Q: What is the target?

A: A PemK/MazF family toxin from a type II toxin-antitoxin system of Paenibacillus, possibly one domain of it. The binder is a nanobody. All structures and binding effects here are predictions from modelled interfaces, not measurements.

Q: I have the sequences, each numbered sequentially rather than by an antibody scheme.

Target: MLILPKDIYEVYREYNDDPSEGKRRPNLVIYVDGDDVYCLPITGTSPNKPPRHKDDYWKLEIEGWRDSQLTKRSWLLVNQAKIIDREDIERIHYIGPLQDEDWERLLLKNEEYENFLIELSKNRRVRSNKRSKSQ

Starting nanobody: QVQLVEYGGGSVQAGGYLRLSCVASGSGMIPNLMGWYRQAPGKERELVASILVTGRTNYADSVKGRFTISRDNAKNTVYLQMNSLKPEDTAVYYCAAIPDLSEEPLYWGQGTQVTVSS

The two are predicted to dock like this:
């Protein structure tokens, strides 16, 4: 199956080892490397204003969502790239293409995000060997 | 929610080489940034090299041209090829990952000692 950047697929993913814990959501293909399909999830949940969660800063509205065949206002989760196996995409529905204007906005937002990560990594000098935990 | 384990440290003569690897395990999200930091005795931990999920890299000036960072996203593994090693590269090397936007929690490994003798 030909899988191309800018295409949006509805993707089902199981969480952990429980098949009933998975959910279906649209995912934008951003890059394909052999069997590895790099995707950004799409949500119908608008960002809070003011932002309450760090993810709110990196939601990007898909302005042409109708032309992309999405069913409602939708946002790209720019900070949550995932790799999806090509075989898993074969079990799902093609939705439509992201419009060029939205793709251009994504490229700019992704550059902002990448620059943010690089600057964050440069400013993380510490004197002690501490371990961070996230739960 | 990401755990990191470093491999590949050791002792080598100046001009030699080592390859470090770091395996991330945990949630299904790919860390957007992975990297290597180092800490020499009496010094602050400093960035050595970082790599984004897209392959974009950044290097400290002191290692440019000598070190190469790479990653295998399917295995959640990052590598550091260290060539033309100098005694000033001696340090504990730590793998790090940023799976989300929080400035506070870079996830860190236990560290691996690299010692470069004259």
């Amino acid at each position: 199956m030909l899988i191309l950047p800018k295409d949006i697929y509805e993707v089902y993913r199981e969480y952990n080892d429980d098949p009933s814990e998975g959910k279906r959501r649209p995912n934008l293909v951003i890059y394909v490397d052999g069997d590895d399909v790099y995707c950004l999830p799409i949500t119908g949940t608008s960002p809070n204003k003011p932002p309450r969660h760090k993810d709110d800063y990196w939601k990007l509205e898909i302005e042409g969502w109708r032309d992309s065949q999405l069913t409602k206002r939708s946002w790209l989760l720019v900070n949550q790239a995932k790799i999806i196996d090509r075989e898993d995409i074969e079990r799902i529905h093609y939705i439509g293409p992201l419009q060029d204007e939205d793709w251009e906005r994504l490229l700019l937002k992704n550059e902002e995000y990448e620059n943010f990560l690089i600057e964050l990594s440069k400013n993380r000098r510490v004197r002690s060997n501490k371990r961070s935990k996230s739960q | 929610q990401v755990q990191l384990v470093e491999y590949g440290g050791g002792s080598v003569q100046a001009g030699g080489y080592l390859r470090l690897s770091c395996v991330a395990s945990g949630s299904g999200m790919i860390p957007n940034l992975m990297g290597w930091y180092r800490q020499a005795p009496g010094k602050e931990r400093e960035l050595v090299a970082s790599i984004l999920v897209t392959g974009r890299t950044n290097y400290a000036d002191s290692v440019k041209g000598r070190f190469t960072i790479s990653r295998d996203n399917a295995k959640n593994t990052v590598y550091l090829q260290m060539n033309s090693l100098k005694p000033e590269d001696t340090a504990v090397y730590y793998c790090a990952a940023i799976p989300d936007l929080s400035e506070e929690p870079l996830y860190w490994g236990q560290g691996t000692q690299v010692t470069v003798s004259s």

Where is the site?

A: Along the target's helical stretch from Asn110 to Arg127, and on nearby strands and loops including Tyr38 and Asn79 through Ile83. Each candidate is built on the best design so far, the incumbent, and compared with it.

Q: Does Glu104→Ala retain, exceed or fall short of the incumbent's binding?

A: It is predicted to fall short. Glu104 in the binder's CDR3 only grazes target Arg124, yet the alanine variant cannot be placed reliably. The negative charge may help near that arginine.

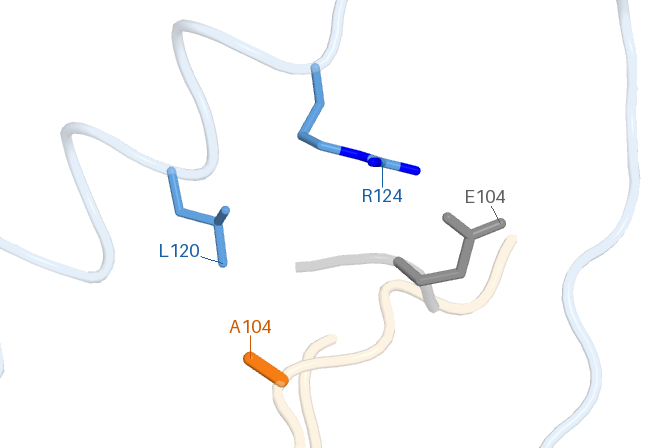
Glu104→Ala near target Leu120 and Arg124, with the old side chain gray, the new one orange and target residues blue. The close-ups each come from a single predicted structure, whose polar contacts are dashed; a bond that most other predictions lack is treated as absent in the text.

Q: Is Leu33→Tyr/Ser102→Asn a stronger or weaker binder?

A: Weaker, by prediction. Leu33 in CDR1 rests against target Leu117 and Ser121, while Ser102 in CDR3 skims target Lys54 and Leu120. The candidate's position is uncertain. Tyrosine may crowd the helix, but either substitution could be responsible.

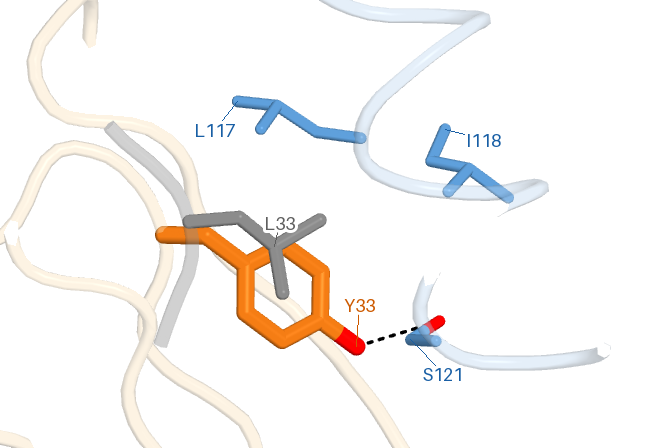
Leu33→Tyr with target Leu117, Ile118 and Ser121.

Q: Tell me whether Tyr107→Phe affects binding.

A: It doesn't appear to in the model. Tyr107 in CDR3 brushes target Ser132, and phenylalanine finds no lasting contact, so the hydroxyl seems dispensable. The binder shifts and its Asn32 loses hydrogen bonds to target Tyr113 and the Asn79 backbone, without evident cost. The incumbent stays.

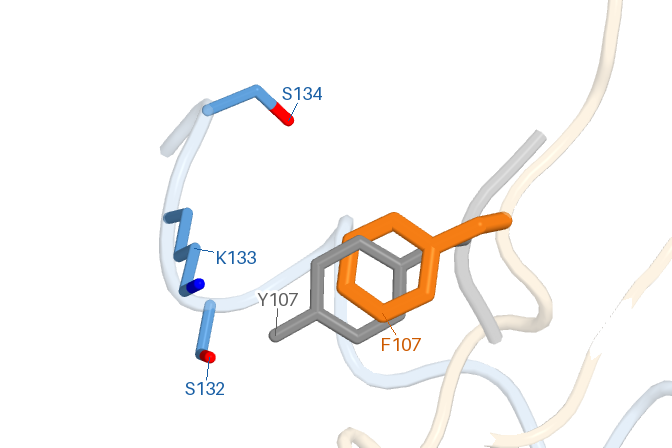
Tyr107→Phe with target Ser132, Lys133 and Ser134.

Q: Does Ile30→Met/Asn32→Asp weaken or strengthen binding?

A: The prediction is that it weakens. In CDR1, Ile30 lies against target Lys82 and Ile83, and Asn32 has those hydrogen bonds while contacting target Tyr113 and Leu117. No dependable arrangement emerges for the candidate. Aspartate brings charge beside hydrophobic residues and methionine changes the fit, but their effects cannot be separated.

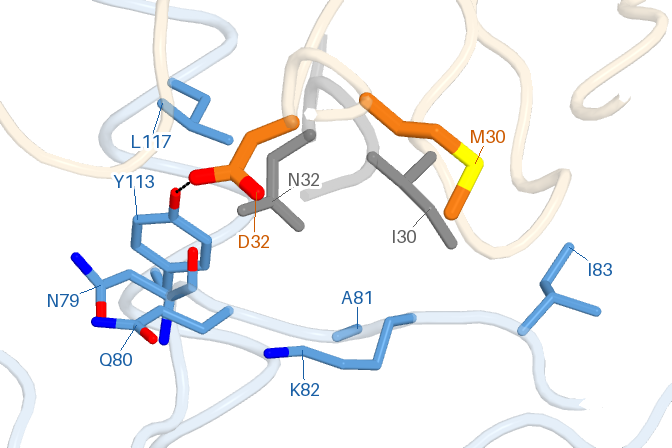
Ile30→Met/Asn32→Asp with target Asn79 through Ile83, Tyr113 and Leu117.

Q: True or false: Ser50→Tyr would cost some binding.

A: True, a loss is predicted. Ser50 in CDR2 lightly touches target Ser121, and the tyrosine variant has no clear placement. There may be too little room for a ring.

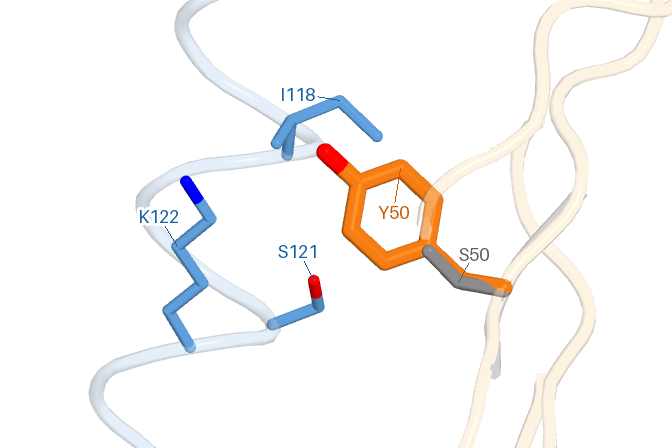
Ser50→Tyr with target Ile118, Ser121 and Lys122.

Q: True or false: Val53→Met would outperform the incumbent.

A: True, it is expected to, and it becomes the incumbent. Valine in CDR2 hardly reaches target Tyr38 and Ala81, whereas the longer, flexible methionine settles against both, plausibly burying more nonpolar surface. The binder shifts: its Asp100 now contacts and hydrogen-bonds to target Tyr113, Asn32 gives up its hydrogen bonds, and framework Tyr37 stops pressing on target Ser121.

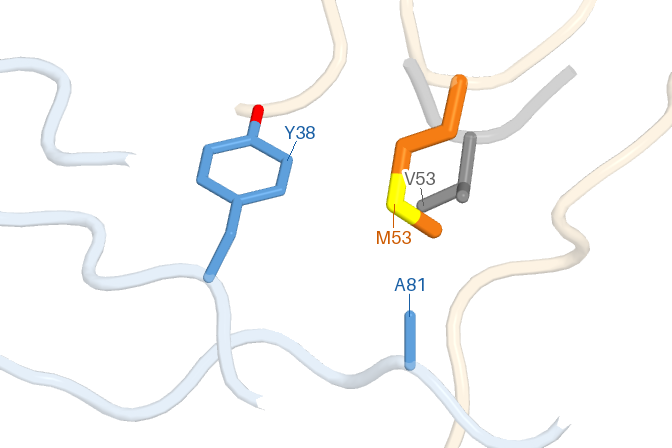
Val53→Met with target Tyr38 and Ala81.

Q: Does Arg56→His/Leu101→Glu match, exceed or fall short of the incumbent?

A: It falls far short in the prediction. Arg56 in CDR2 forms a salt bridge with target Glu114 and a hydrogen bond with target Asn115, while Leu101 in CDR3 grazes target Asp55. The candidate cannot be positioned with confidence. Histidine is shorter and mostly neutral, and glutamate could repel Asp55, so either or both may hurt.

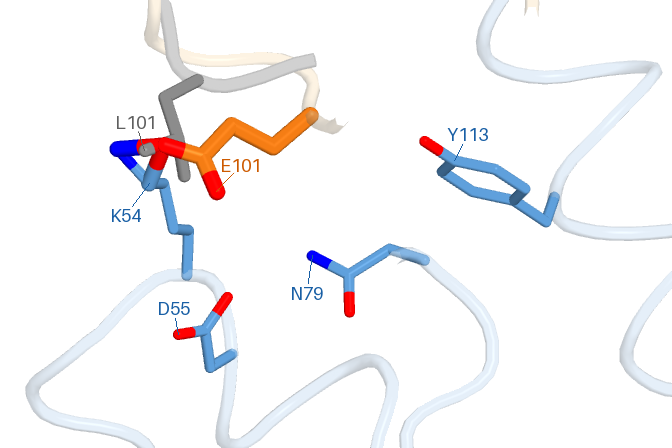
Leu101→Glu with target Lys54, Asp55, Asn79 and Tyr113.

Q: Is Glu103→Asp stronger or weaker?

A: Neither; it is modelled as about on par. Glu103 in CDR3 has no consistent partner, and aspartate keeps the charge while just reaching target Arg124. As the binder shifts, its Asp100 trades packing against target Tyr113 for a salt bridge to target Lys54, and its Ser102 backbone hydrogen-bonds to Arg124. The substitution is not kept.

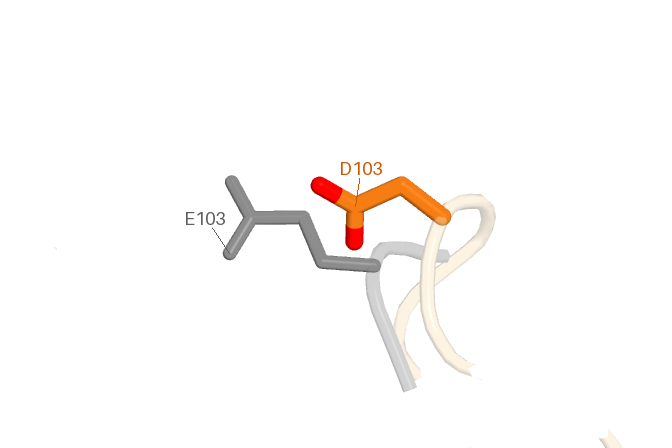
Glu103→Asp, with no target residue close enough to be drawn.

Q: Tell me whether Asn32→Tyr affects binding.

A: It seems to: predicted binding weakens. Binder Asn32 now contacts only target Leu117. Tyrosine adds hydrogen bonds to the target backbone at Val78, Gln80 and Ala81, and lies against Asn79 through Ala81 and Tyr113. However, the binder moves, its Arg56 meeting target Ile118 and its Asp100 losing Tyr113. The richer contacts don't explain the decline, though the ring may displace the binder from a better fit.

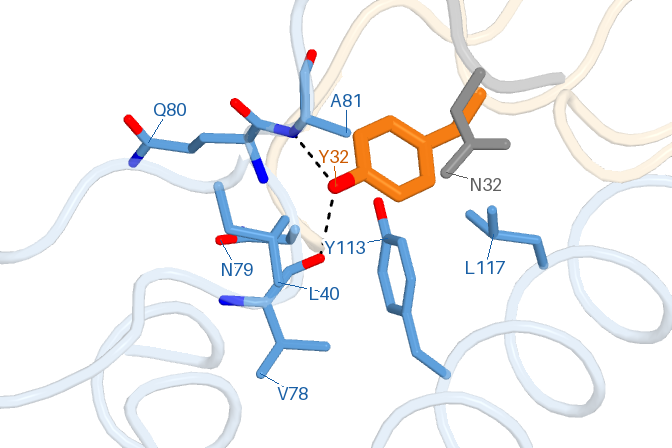
Asn32→Tyr with target Val78 through Ala81, Tyr113 and Leu117.

Q: Does Asp100→Ser weaken or strengthen binding?

A: Neither; the prediction holds steady. Asp100 in CDR3 sits against target Asn79 and Tyr113, hydrogen-bonding to the latter. Serine only skims them as the binder shifts, which suggests that bond is not essential. The incumbent stays.

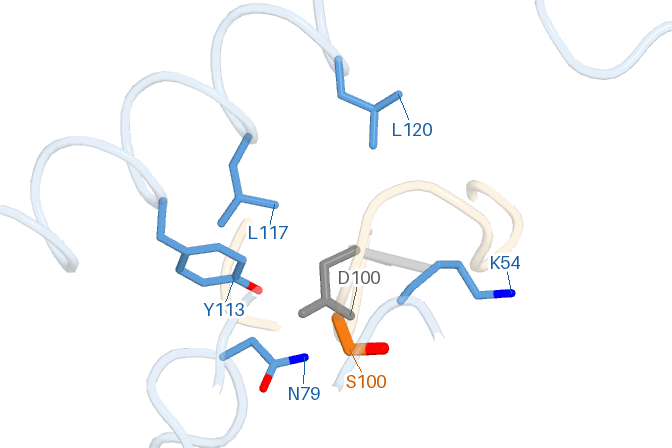
Asp100→Ser with target Lys54, Asn79, Tyr113, Leu117 and Leu120.

Q: True or false: Asp100→Ser/Leu106→Phe would cost some binding.

A: False; a gain is predicted, and both are carried forward. Leu106 in CDR3 has no stable contact, but phenylalanine lies against target Leu120 and Arg127, good partners for an aromatic ring. Ser100 hydrogen-bonds with target Asn79 in place of aspartate's bond to Tyr113, and binder Arg56 replaces Asn58 against target Ile118. Since serine alone ties, phenylalanine probably supplies the gain, perhaps with serine's help.

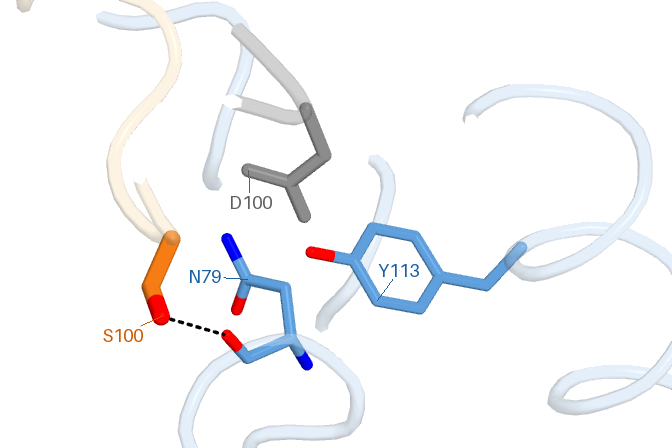
Asp100→Ser with target Asn79 and Tyr113.

Q: True or false: Thr54→Ser would outperform the incumbent.

A: True in the model, so it takes over. Either residue at this CDR2 position hydrogen-bonds to target Glu114. Elsewhere, binder Ile30 gains contact with target Tyr38 and a backbone-to-backbone hydrogen bond with target Ala81, and the binder's Ala74 backbone bonds to Tyr38. Binder Met53 leaves Tyr38, and binder Leu47 leaves target Lys122. Removing the methyl may let the loops settle more favorably.

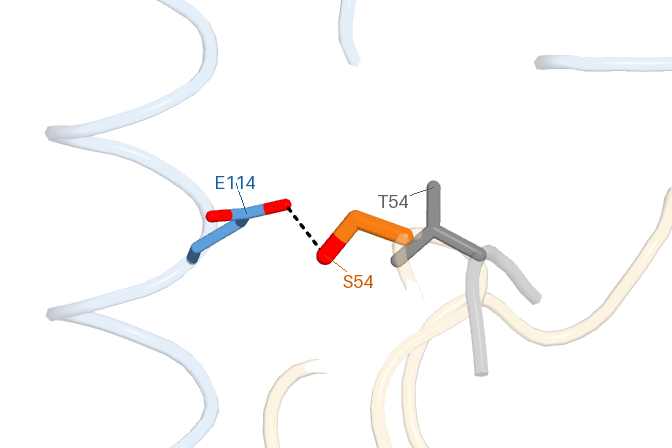
Thr54→Ser with target Glu114.

Q: Does Leu33→Arg/Phe106→Leu retain, exceed or fall short of the incumbent's binding?

A: It is computed to fall far short. Binder Leu33 nestles against target Leu117, Ile118 and Ser121, and Phe106 covers target Leu120 and Arg127. No trustworthy arrangement is found for the candidate. Putting charge on a hydrophobic patch and removing the ring could both contribute.

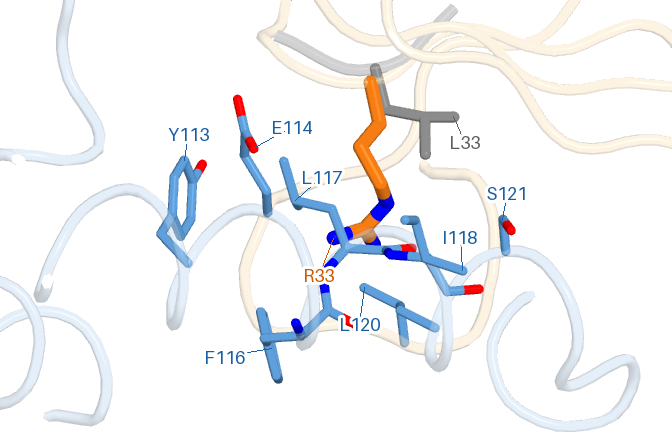
Leu33→Arg with target Tyr113, Glu114, Leu117, Ile118, Leu120 and Ser121.

Q: Is Leu52→Tyr stronger or weaker?

A: Much weaker, by prediction. Leu52 in CDR2 fits against target Glu114, Leu117 and Ile118, while the tyrosine variant's placement is unresolved. This spot probably suits a compact aliphatic side chain better than a long, rigid ring.

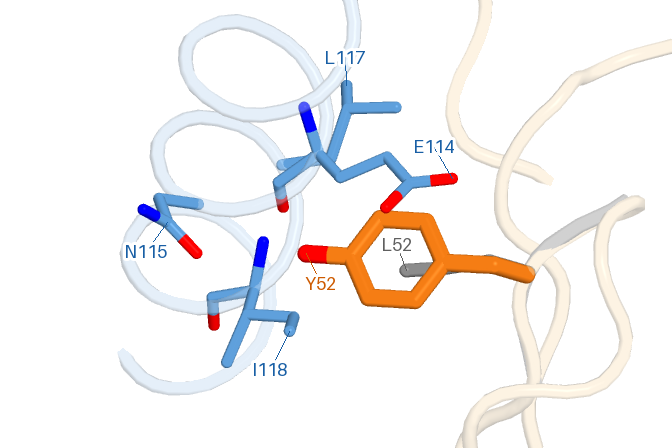
Leu52→Tyr with target Glu114, Asn115, Leu117 and Ile118.

Q: Tell me whether Met29→Thr affects binding.

A: It doesn't appear to in the prediction. Both residues at this CDR1 position rest on target Gln80, so methionine's length seems unnecessary. Binder Met53 regains target Tyr38 while Ala74 loses its bond to it. The incumbent stays.

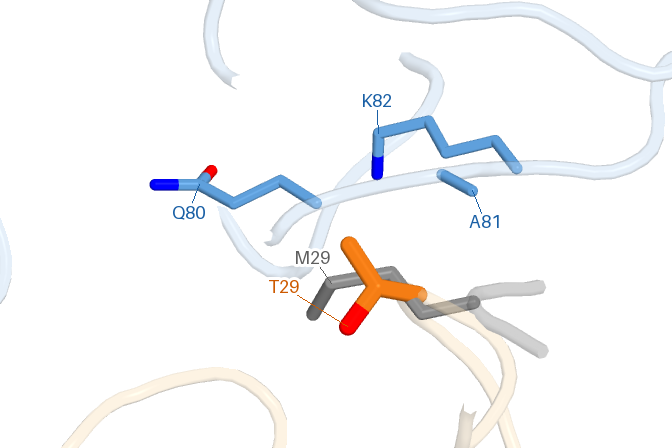
Met29→Thr with target Gln80, Ala81 and Lys82.

Q: Which design is best overall?

A: The one carrying Val53→Met/Thr54→Ser/Asp100→Ser/Leu106→Phe. It is predicted to bind far better than the start, with moderate confidence in its interface.

Final nanobody: QVQLVEYGGGSVQAGGYLRLSCVASGSGMIPNLMGWYRQAPGKERELVASILMSGRTNYADSVKGRFTISRDNAKNTVYLQMNSLKPEDTAVYYCAAIPSLSEEPFYWGQGTQVTVSS

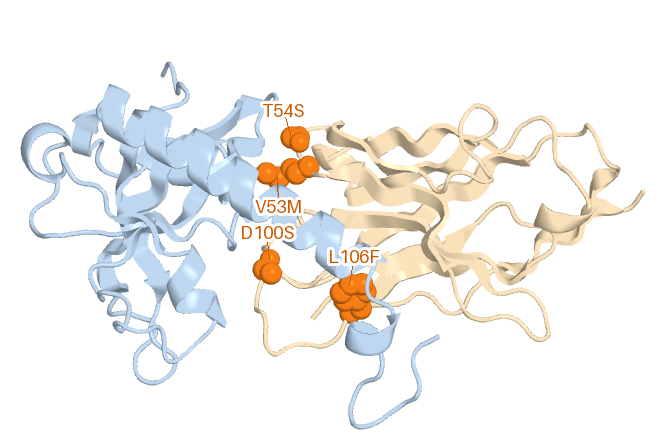
The final complex, with the target pale blue, the binder pale orange and the side chains that differ from the start as orange spheres.

Q: What does this target want from a binder?

A: The predictions favor aliphatic side chains, binder Leu33 and Leu52, on the target's Leu117 and Ile118, with an aromatic Phe106 over target Leu120 and Arg127. At target Glu114 they favor a small hydroxyl from Ser54 and a positive charge from Arg56. Binder Ile30 and Met53 provide nonpolar cover around target Tyr38 and Ala81 through Ile83, while Ser100 offers hydrogen bonds to target Asn79. Binder positions 29, 103 and 107 tolerate the substitutions tried.

The predictions argue against tyrosine at binder positions 32, 50 and 52, and against replacing Glu104 with alanine. Bulk or charge at 33, added acids at 32 or 101, and losing Arg56 also look unfavorable, though that evidence comes only from paired substitutions.